Changing a minibinder at the surface of a probable nicotinate-nucleotide adenylyltransferase

The binder covered a surface formed by a helix near the target's N terminus, a short helix from later in the chain, and a neighboring strand and loops. The target was a probable nicotinate-nucleotide adenylyltransferase from unclassified Zetaproteobacteria, and the binder was an 81-residue helical protein. All structures and shifts in binding were computed, and none was checked by measurement.

Target sequence: MGLFGGSFDPPHIGHVALVHAALAGLRLDEVWVIPAGLPVHRTLSDRATPADRLDWMRRIFAGDRRVRVMDWEVAADTPTPTIVTLRRFAAACPEVHGVLLLGADAFAGMDGWVDYPEHAGQCDVAVFGRAAHQPAGDAAAAFGSMSLQAWLNGSAGCGRRVDMDVALPEVSATGVRRMAEHGENLAGMVPECVRREIEQAYAGPAA

Starting binder sequence: MRGLYADFFAALEKKLGGDAELVMKFFGLVISAASKISRKRLREILEKLEERKFASNEEVKAFLEEELARAADDDDDDDDQ

The two are predicted to dock like this:
């Protein structure tokens, strides 16, 4: 089971590419996409509500039976650190092996997450990006590095790091927000089914 | 049930002898280019990949790079004469 958390503020083609790379490369039965709800810090733009971001992700993955978009963090009345979501997953699916799906930048900051390193007792982690952009081997050192081939041949477990050497589209949520603020066309940056709504939500200068 | 990307990954597994890390790296070529290429053109490339025999992994890489670059440069409205 893949677990893909994030702000998705807004969603973009890099997020979609990561989910497909995870499904295929890790041979996952399912990926759960879990949009953030209330902010832990003032890192969200306030341009899109949690409900908007949940709806956009559901539309992006509509008809993909291997992807489920969960409202667990959006429906919460308090900010949800990833460790809380992992504990909820373990309680709901005690027989299911969890793999946390992260971009390289997100993983590089993981040792600063609430209750780190307890995540290593709850899941494996897969880090997506080109090898040259992967975090140093001592980043989030509670996760022990393992090759993809060894991970695929191994049994279920936790506390393992697998680097997924894949060139994802070079798109970031910050870059998309900046383009939309300047009235630039987002074609090719965000999924077409939500492009107009994203352009409208992020239009004009940040207040 | 299976999407275009799952079919690409499976085809690469067959051509690259099940080397998971190499398959992942070559799959990156497809997924990085996909936003610039229609699904129709991607499916055509997949069919060629499945049908052709390759003498080496480098031939598979060269095939992908050539086909993806050509498809990204071509407009889907253009005649493929």
């Amino acid at each position: 089971m893949g677990l893909f958390g994030g702000s998705f503020d807004p969603p973009h083609i890099g997020h979609v590419a990561l989910v497909h790379a995870a499904l295929a490369g890790l041979r996952l039965d399912e990926v759960w996409v879990i949009p953030a709800g209330l902010p832990v810090h003032r890192t969200l733009s306030d341009r899109a509500t949690p409900a908007d971001r949940l709806d956009w992700m559901r539309r992006i993955f509509a008809g993909d039976r291997r992807v489920r978009v969960m409202d667990w963090e959006v429906a919460a009345d308090t900010p949800t650190p990833t460790i809380v979501t992992l504990r909820r997953f373990a309680a709901a699916c005690p027989e299911v092996h969890g793999v946390l799906l992260l971009g390289a930048d997100a993983f590089a900051g993981m040792d600063g997450w609430v209750d780190y390193p307890e995540h290593a007792g709850q899941c494996d982690v897969a880090v997506f990006g080109r090898a040259a952009h992967q975090p140093a081997g001592d980043a989030a050192a509670a996760f022990g590095s393992m090759s993809l081939q060894a991970w695929l041949n191994g049994s279920a477990g936790c506390g393992r790091r697998v680097d997924m050497d894949v060139a994802l589209p070079e798109v970031s949520a910050t870059g998309v927000r900046r383009m939309a603020e300047h009235g630039e066309n987002l074609a090719g940056m965000v999924p077409e089914c939500v492009r107009r709504e994203i352009e409208q939500a992020y239009a004009g200068p940040a207040a | 049930m299976r999407g275009l990307y799952a079919d690409f990954f499976a085809a690469l597994e067959k051509k690259l002898g099940g080397d998971a890390e190499l398959v992942m790296k070559f799959f990156g070529l497809v997924i990085s280019a996909a936003s610039k290429i229609s699904r129709k053109r991607l499916r055509e490339i997949l069919e060629k990949l499945e049908e052709r025999k390759f003498a080496s992994n480098e031939e598979v890489k060269a095939f992908l790079e050539e086909e993806l670059a050509r498809a990204a440069d071509d407009d889907d409205d253009d005649d493929d004469q």

Each candidate was built on the baseline, the best design up to that point, and compared with it.

The first candidate, A6D in binder helix 1, was predicted to enhance affinity greatly. The alanine had only grazed target R66, whereas the aspartate formed a salt bridge with it. Placing a negative charge beside this loop arginine probably explained the gain. The candidate became the baseline.

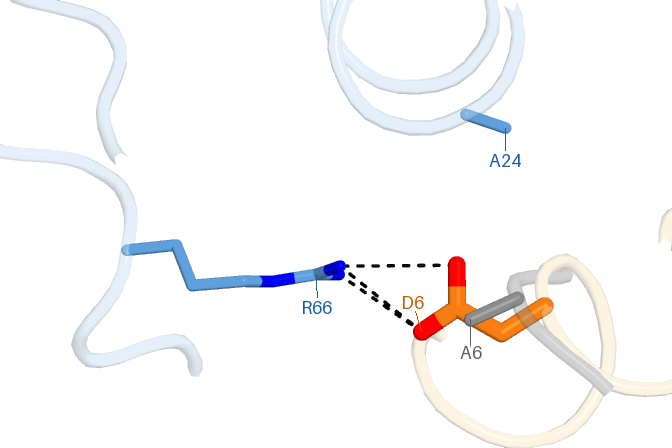
A6D near target A24 and R66, with the old side chain gray, the new one orange and target residues blue. Here and below, any dashes link polar atoms that lie close in one sampled model; some don't hold up in repeat predictions, and the text doesn't count them.

With E21R, in binder helix 2, the modelled interaction was severely undermined. The glutamate had rested against target L148 and hydrogen-bonded to the backbone of L148 and Q149. Arginine instead formed a salt bridge with target D165. A carboxylate can accept hydrogen bonds from backbone amides and arginine cannot, and the new ion pair apparently did not compensate.

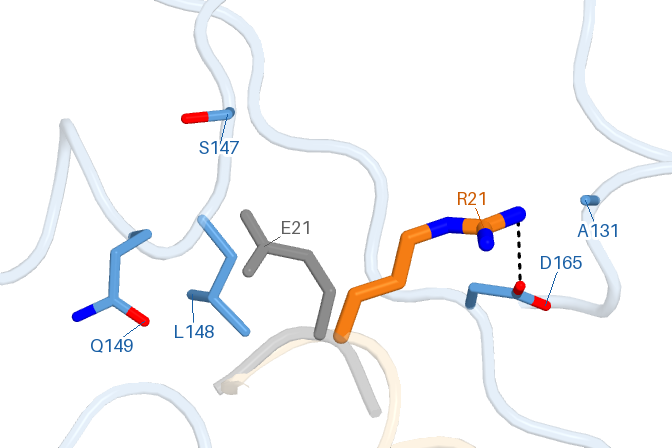
E21R with target S147, L148, Q149 and D165.

The candidate combining A20E and E21I was predicted to be a much weaker binder than the baseline. Binder A20 had fitted against target L148 and Q149, with a backbone hydrogen bond to Q149. The changes put a larger, charged residue there and removed the carboxylate next door. No reliable binding arrangement emerged, and their effects could not be separated.

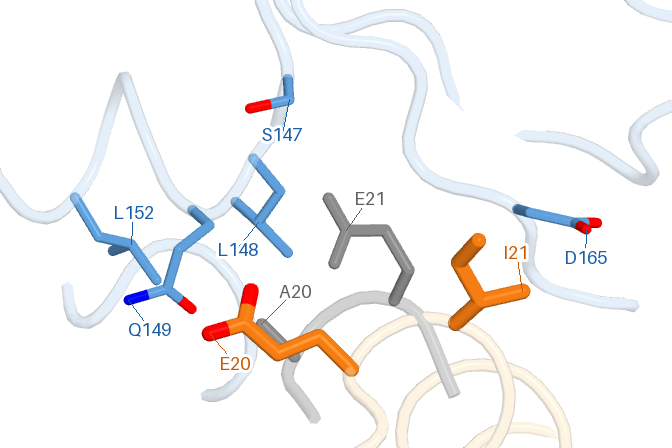
A20E and E21I with target S147, L148, Q149 and L152.

E21W was computed to disfavor complex formation strongly. This candidate also could not be placed with confidence. Like arginine, the bulky tryptophan could not reproduce the glutamate's bonds to the target backbone, which suggested a common cause.

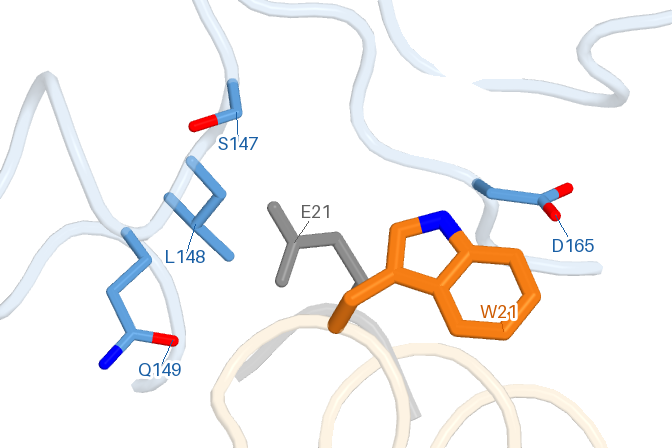
E21W with target S147, L148, Q149 and D165.

Together, M24Y and I31D sharply reduced predicted affinity. Binder M24 had lain against target A21, M164 and V166, and binder I31 against target A17 and H20. The new complex was too uncertain to inspect, but either a rigid ring or a charge could have disrupted this largely nonpolar face.

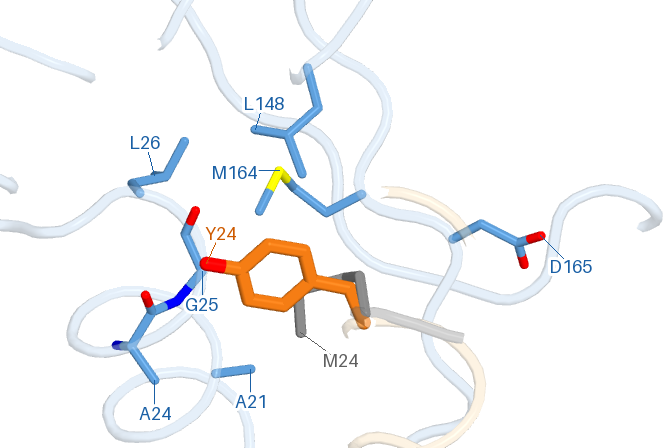
M24Y laid onto the earlier design's pose, with target A21, G25, L148 and M164.

F27H badly weakened the modelled interaction. The binder's phenylalanine had covered target A21, and with histidine no dependable arrangement was found. A smaller, more polar ring was presumably a poor partner for an alanine methyl group.

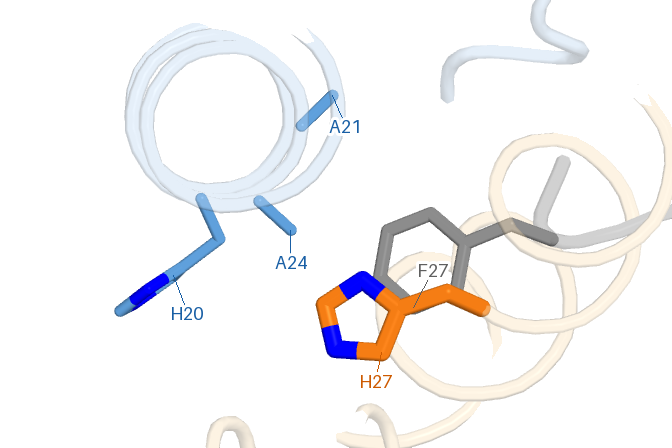
F27H with target H20, A21 and A24.

Carrying E21R and I31T, the next candidate was expected to bind far more weakly than the baseline. It lacked the glutamate that bonded to the target backbone and the isoleucine beside target A17 and H20, and its placement was uncertain. Since E21R alone had been very damaging, little could be learned about threonine.

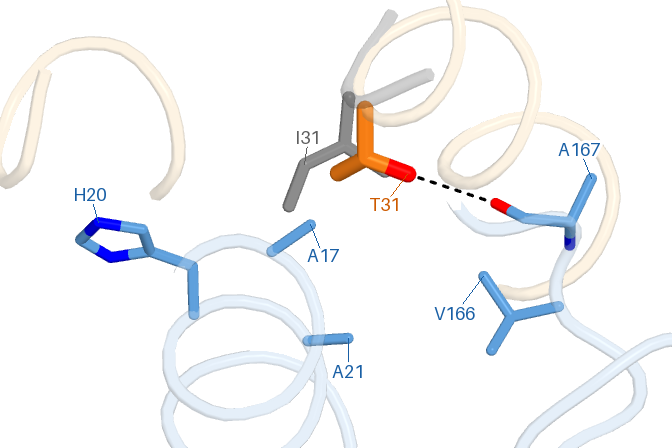
I31T with target A17, H20, A21 and V166.

F27M was predicted to disfavor complex formation. Methionine kept no consistent contact where phenylalanine had met target A21. Binder I31 also lost target A17, and binder S35 lost target I13. Nonpolar character alone seemed insufficient, and the broad ring may have helped seat the rest of helix 2.

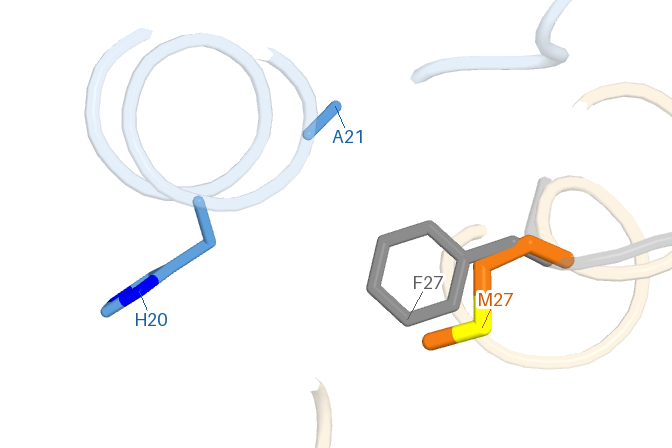
F27M with target H20 and A21.

The pairing of G28L and S32Y greatly lowered computed affinity. Binder G28 had just brushed target V166 and A167, and binder S32 had brushed target A167, L168 and P169. The candidate had no trustworthy placement. One or both large side chains may have crowded this loop.

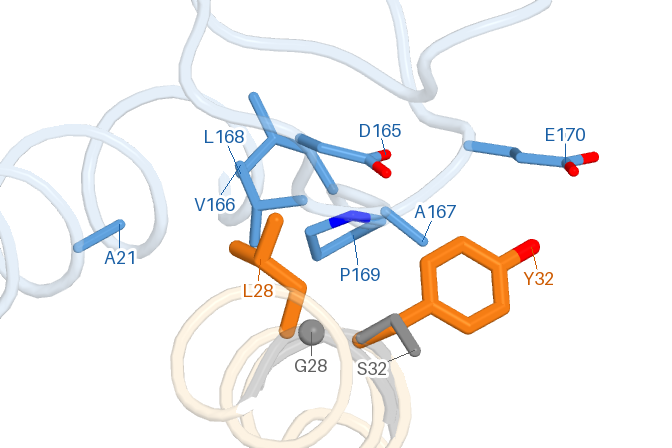
G28L and S32Y laid onto the earlier design's pose, with target V166, A167, L168 and P169.

With Y5F and F9Y, the predicted interaction was reinforced. In effect, a hydroxyl group moved from one ring of binder helix 1 to another. Position 5 still lay against target H20, and position 9 against target A24 and G25, so the contacts did not explain the gain. Both changes entered the baseline.

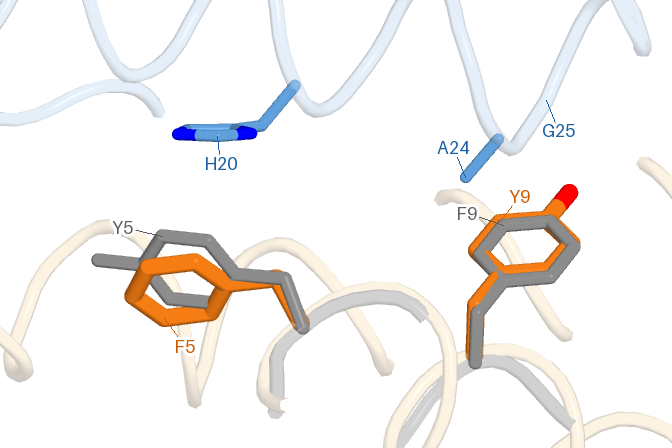
Y5F and F9Y with target H20, A24 and G25.

The candidate with A10D and A34M was predicted to bind more strongly than the baseline. Neither alanine had made a lasting contact. D10 formed a salt bridge with target R27, which binder E13 also engaged, while M34 reached the nonpolar target residues I13, V16 and A17. Elsewhere, binder D19, E21 and S32 gained contacts with target Q149, S147 and L168, respectively, and binder S35 lost a hydrogen bond to the backbone of target G188. Charge pairing, added nonpolar burial or both could have helped. The two changes were carried forward.

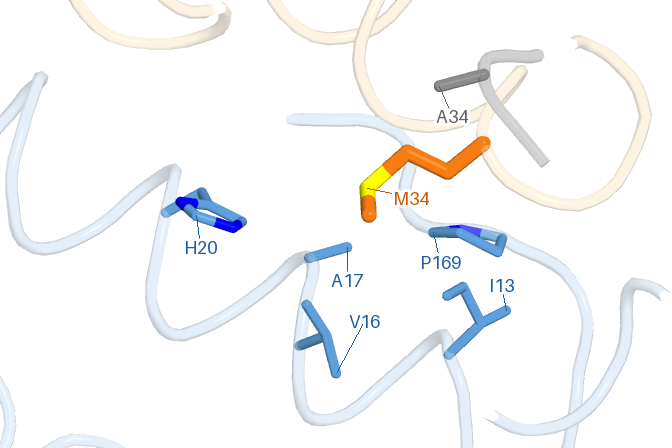
A34M with target I13, V16 and A17.

I31L left complex formation essentially unaffected in the prediction. Leucine kept the contact with target A17 and added target A21, while binder D19, E21 and K25 lost links to target Q149, S147 and D165, respectively. The site seemed to accept either branched nonpolar side chain, and the baseline kept isoleucine.

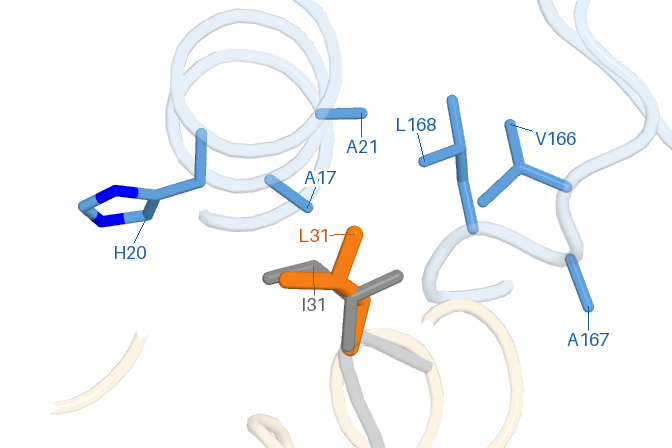
I31L with target A17, H20 and A21.

A20V with F27L reduced predicted affinity. V20 still touched target L148 and Q149 but lacked the backbone hydrogen bond, and L27 only skimmed target A24 where phenylalanine had covered target A21. Binder E21 also lost contacts with target S147 and L148. Gains elsewhere, including a salt bridge from binder K25 to target D165, apparently fell short. Either change could have been responsible.

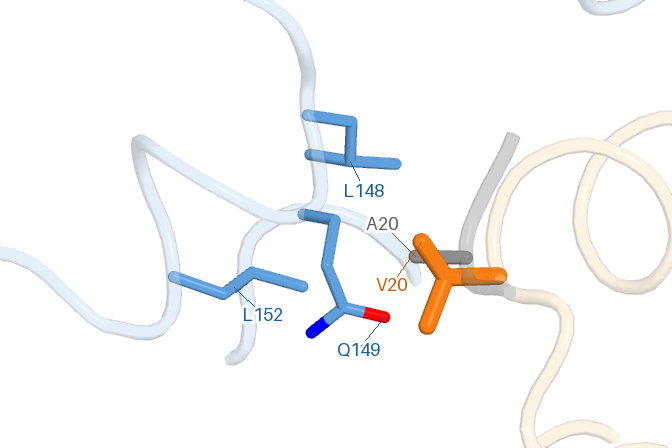
A20V with target L148, Q149 and L152.

With I31L and D73A, the modelled interaction was about as strong as before. Leucine again met target A17 and A21, while binder D19 and S32 lost contacts. Position 73, in binder helix 4, made no regular contact as either residue, consistent with its lack of evident effect. Neither change was kept.

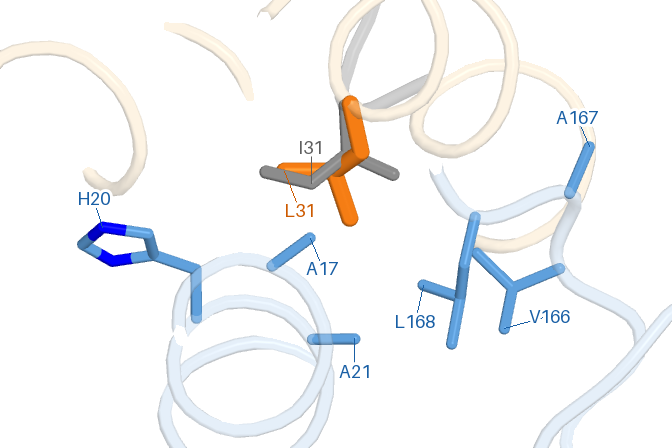
I31L with target A17, A21 and V166.

The candidate bearing A20V and M24N was expected to be a weaker binder than the baseline. Valine added target L152 but again lacked the backbone hydrogen bond to target Q149, and binder E21 again lost contacts. The short, polar asparagine made only glancing contact where methionine had settled against target A21, G25, M164 and V166. Crowding at position 20 and poorer filling at position 24 were both plausible causes.

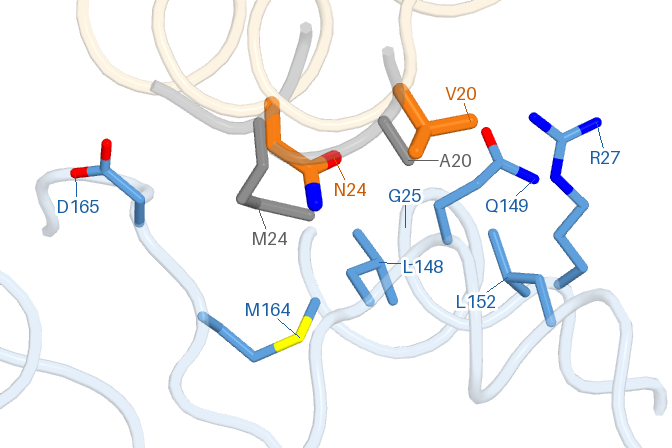
A20V and M24N with target G25, L148, Q149, M164 and D165.

I31L with S32Q was computed to have little effect on complex formation. Leucine behaved as before. Glutamine retained serine's contacts with target A167 and L168 and added a hydrogen bond to the L168 backbone, while binder D19 and E21 lost contacts with target Q149 and S147. Position 32 thus appeared to have room for a longer neutral side chain, but the baseline stayed unchanged.

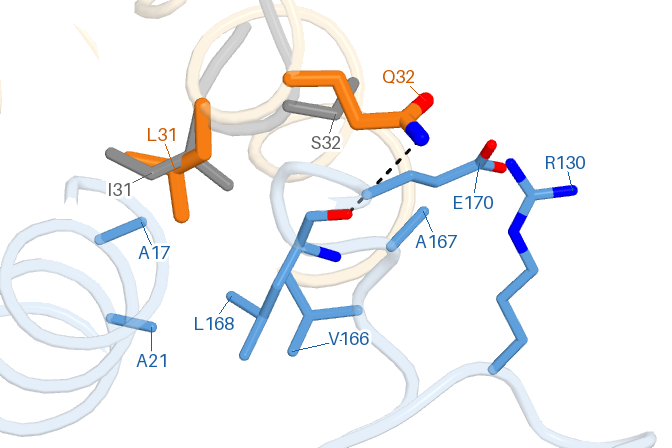
I31L and S32Q with target A17, A21, A167 and L168.

F5R with S32E caused a large fall in predicted affinity. Phenylalanine had simply rested on target H20. Arginine hydrogen-bonded to H20, touched target L23 and A24 and paired with target D64, but it also came close to the positive charge of target R66. E32 lost serine's contacts with target A167 and L168, and binder K25 lost its backbone bond to target D165. Repulsion, the loosened loop contact or both may have outweighed the new interactions.

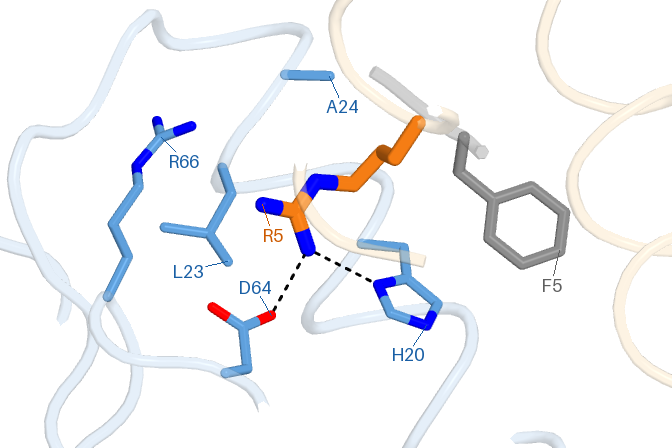
F5R with target H20, L23, A24, D64 and R66.

The best design overall carried Y5F, A6D, F9Y, A10D and A34M. It had a confidently modelled interface and was predicted to bind far better than the starting design.

Final binder sequence: MRGLFDDFYDALEKKLGGDAELVMKFFGLVISAMSKISRKRLREILEKLEERKFASNEEVKAFLEEELARAADDDDDDDDQ

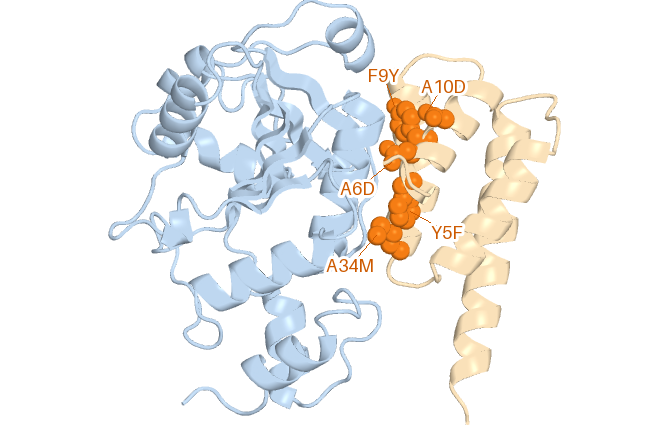
The final complex, with the target pale blue, the binder pale orange and side chains that differ from the start as orange spheres.

For this target, the predictions favored a nonpolar center bordered by acidic residues. On binder helix 1, they favored aromatic rings at positions 5 and 9, against target H20, A24 and G25, and carboxylates facing the arginines: D6 for target R66, and D10 and E13 for target R27. D6 was the only gain traced to a single change.

On helix 2, they favored a small A20 beside target Q149 and a glutamate at 21 to bond to the backbone of target L148 and Q149. The nonpolar face was best served by M24, the ring of F27, isoleucine or leucine at 31, and M34 reaching target I13, V16 and A17. Serine or glutamine suited position 32.

The predictions argued most directly against replacing binder E21 or F27. On evidence from paired changes only, they also discouraged larger residues at 20, polar residues at 24 or 31, bulky nonpolar or aromatic residues at 28 and 32, an acid at 32, and a positive charge near target R66.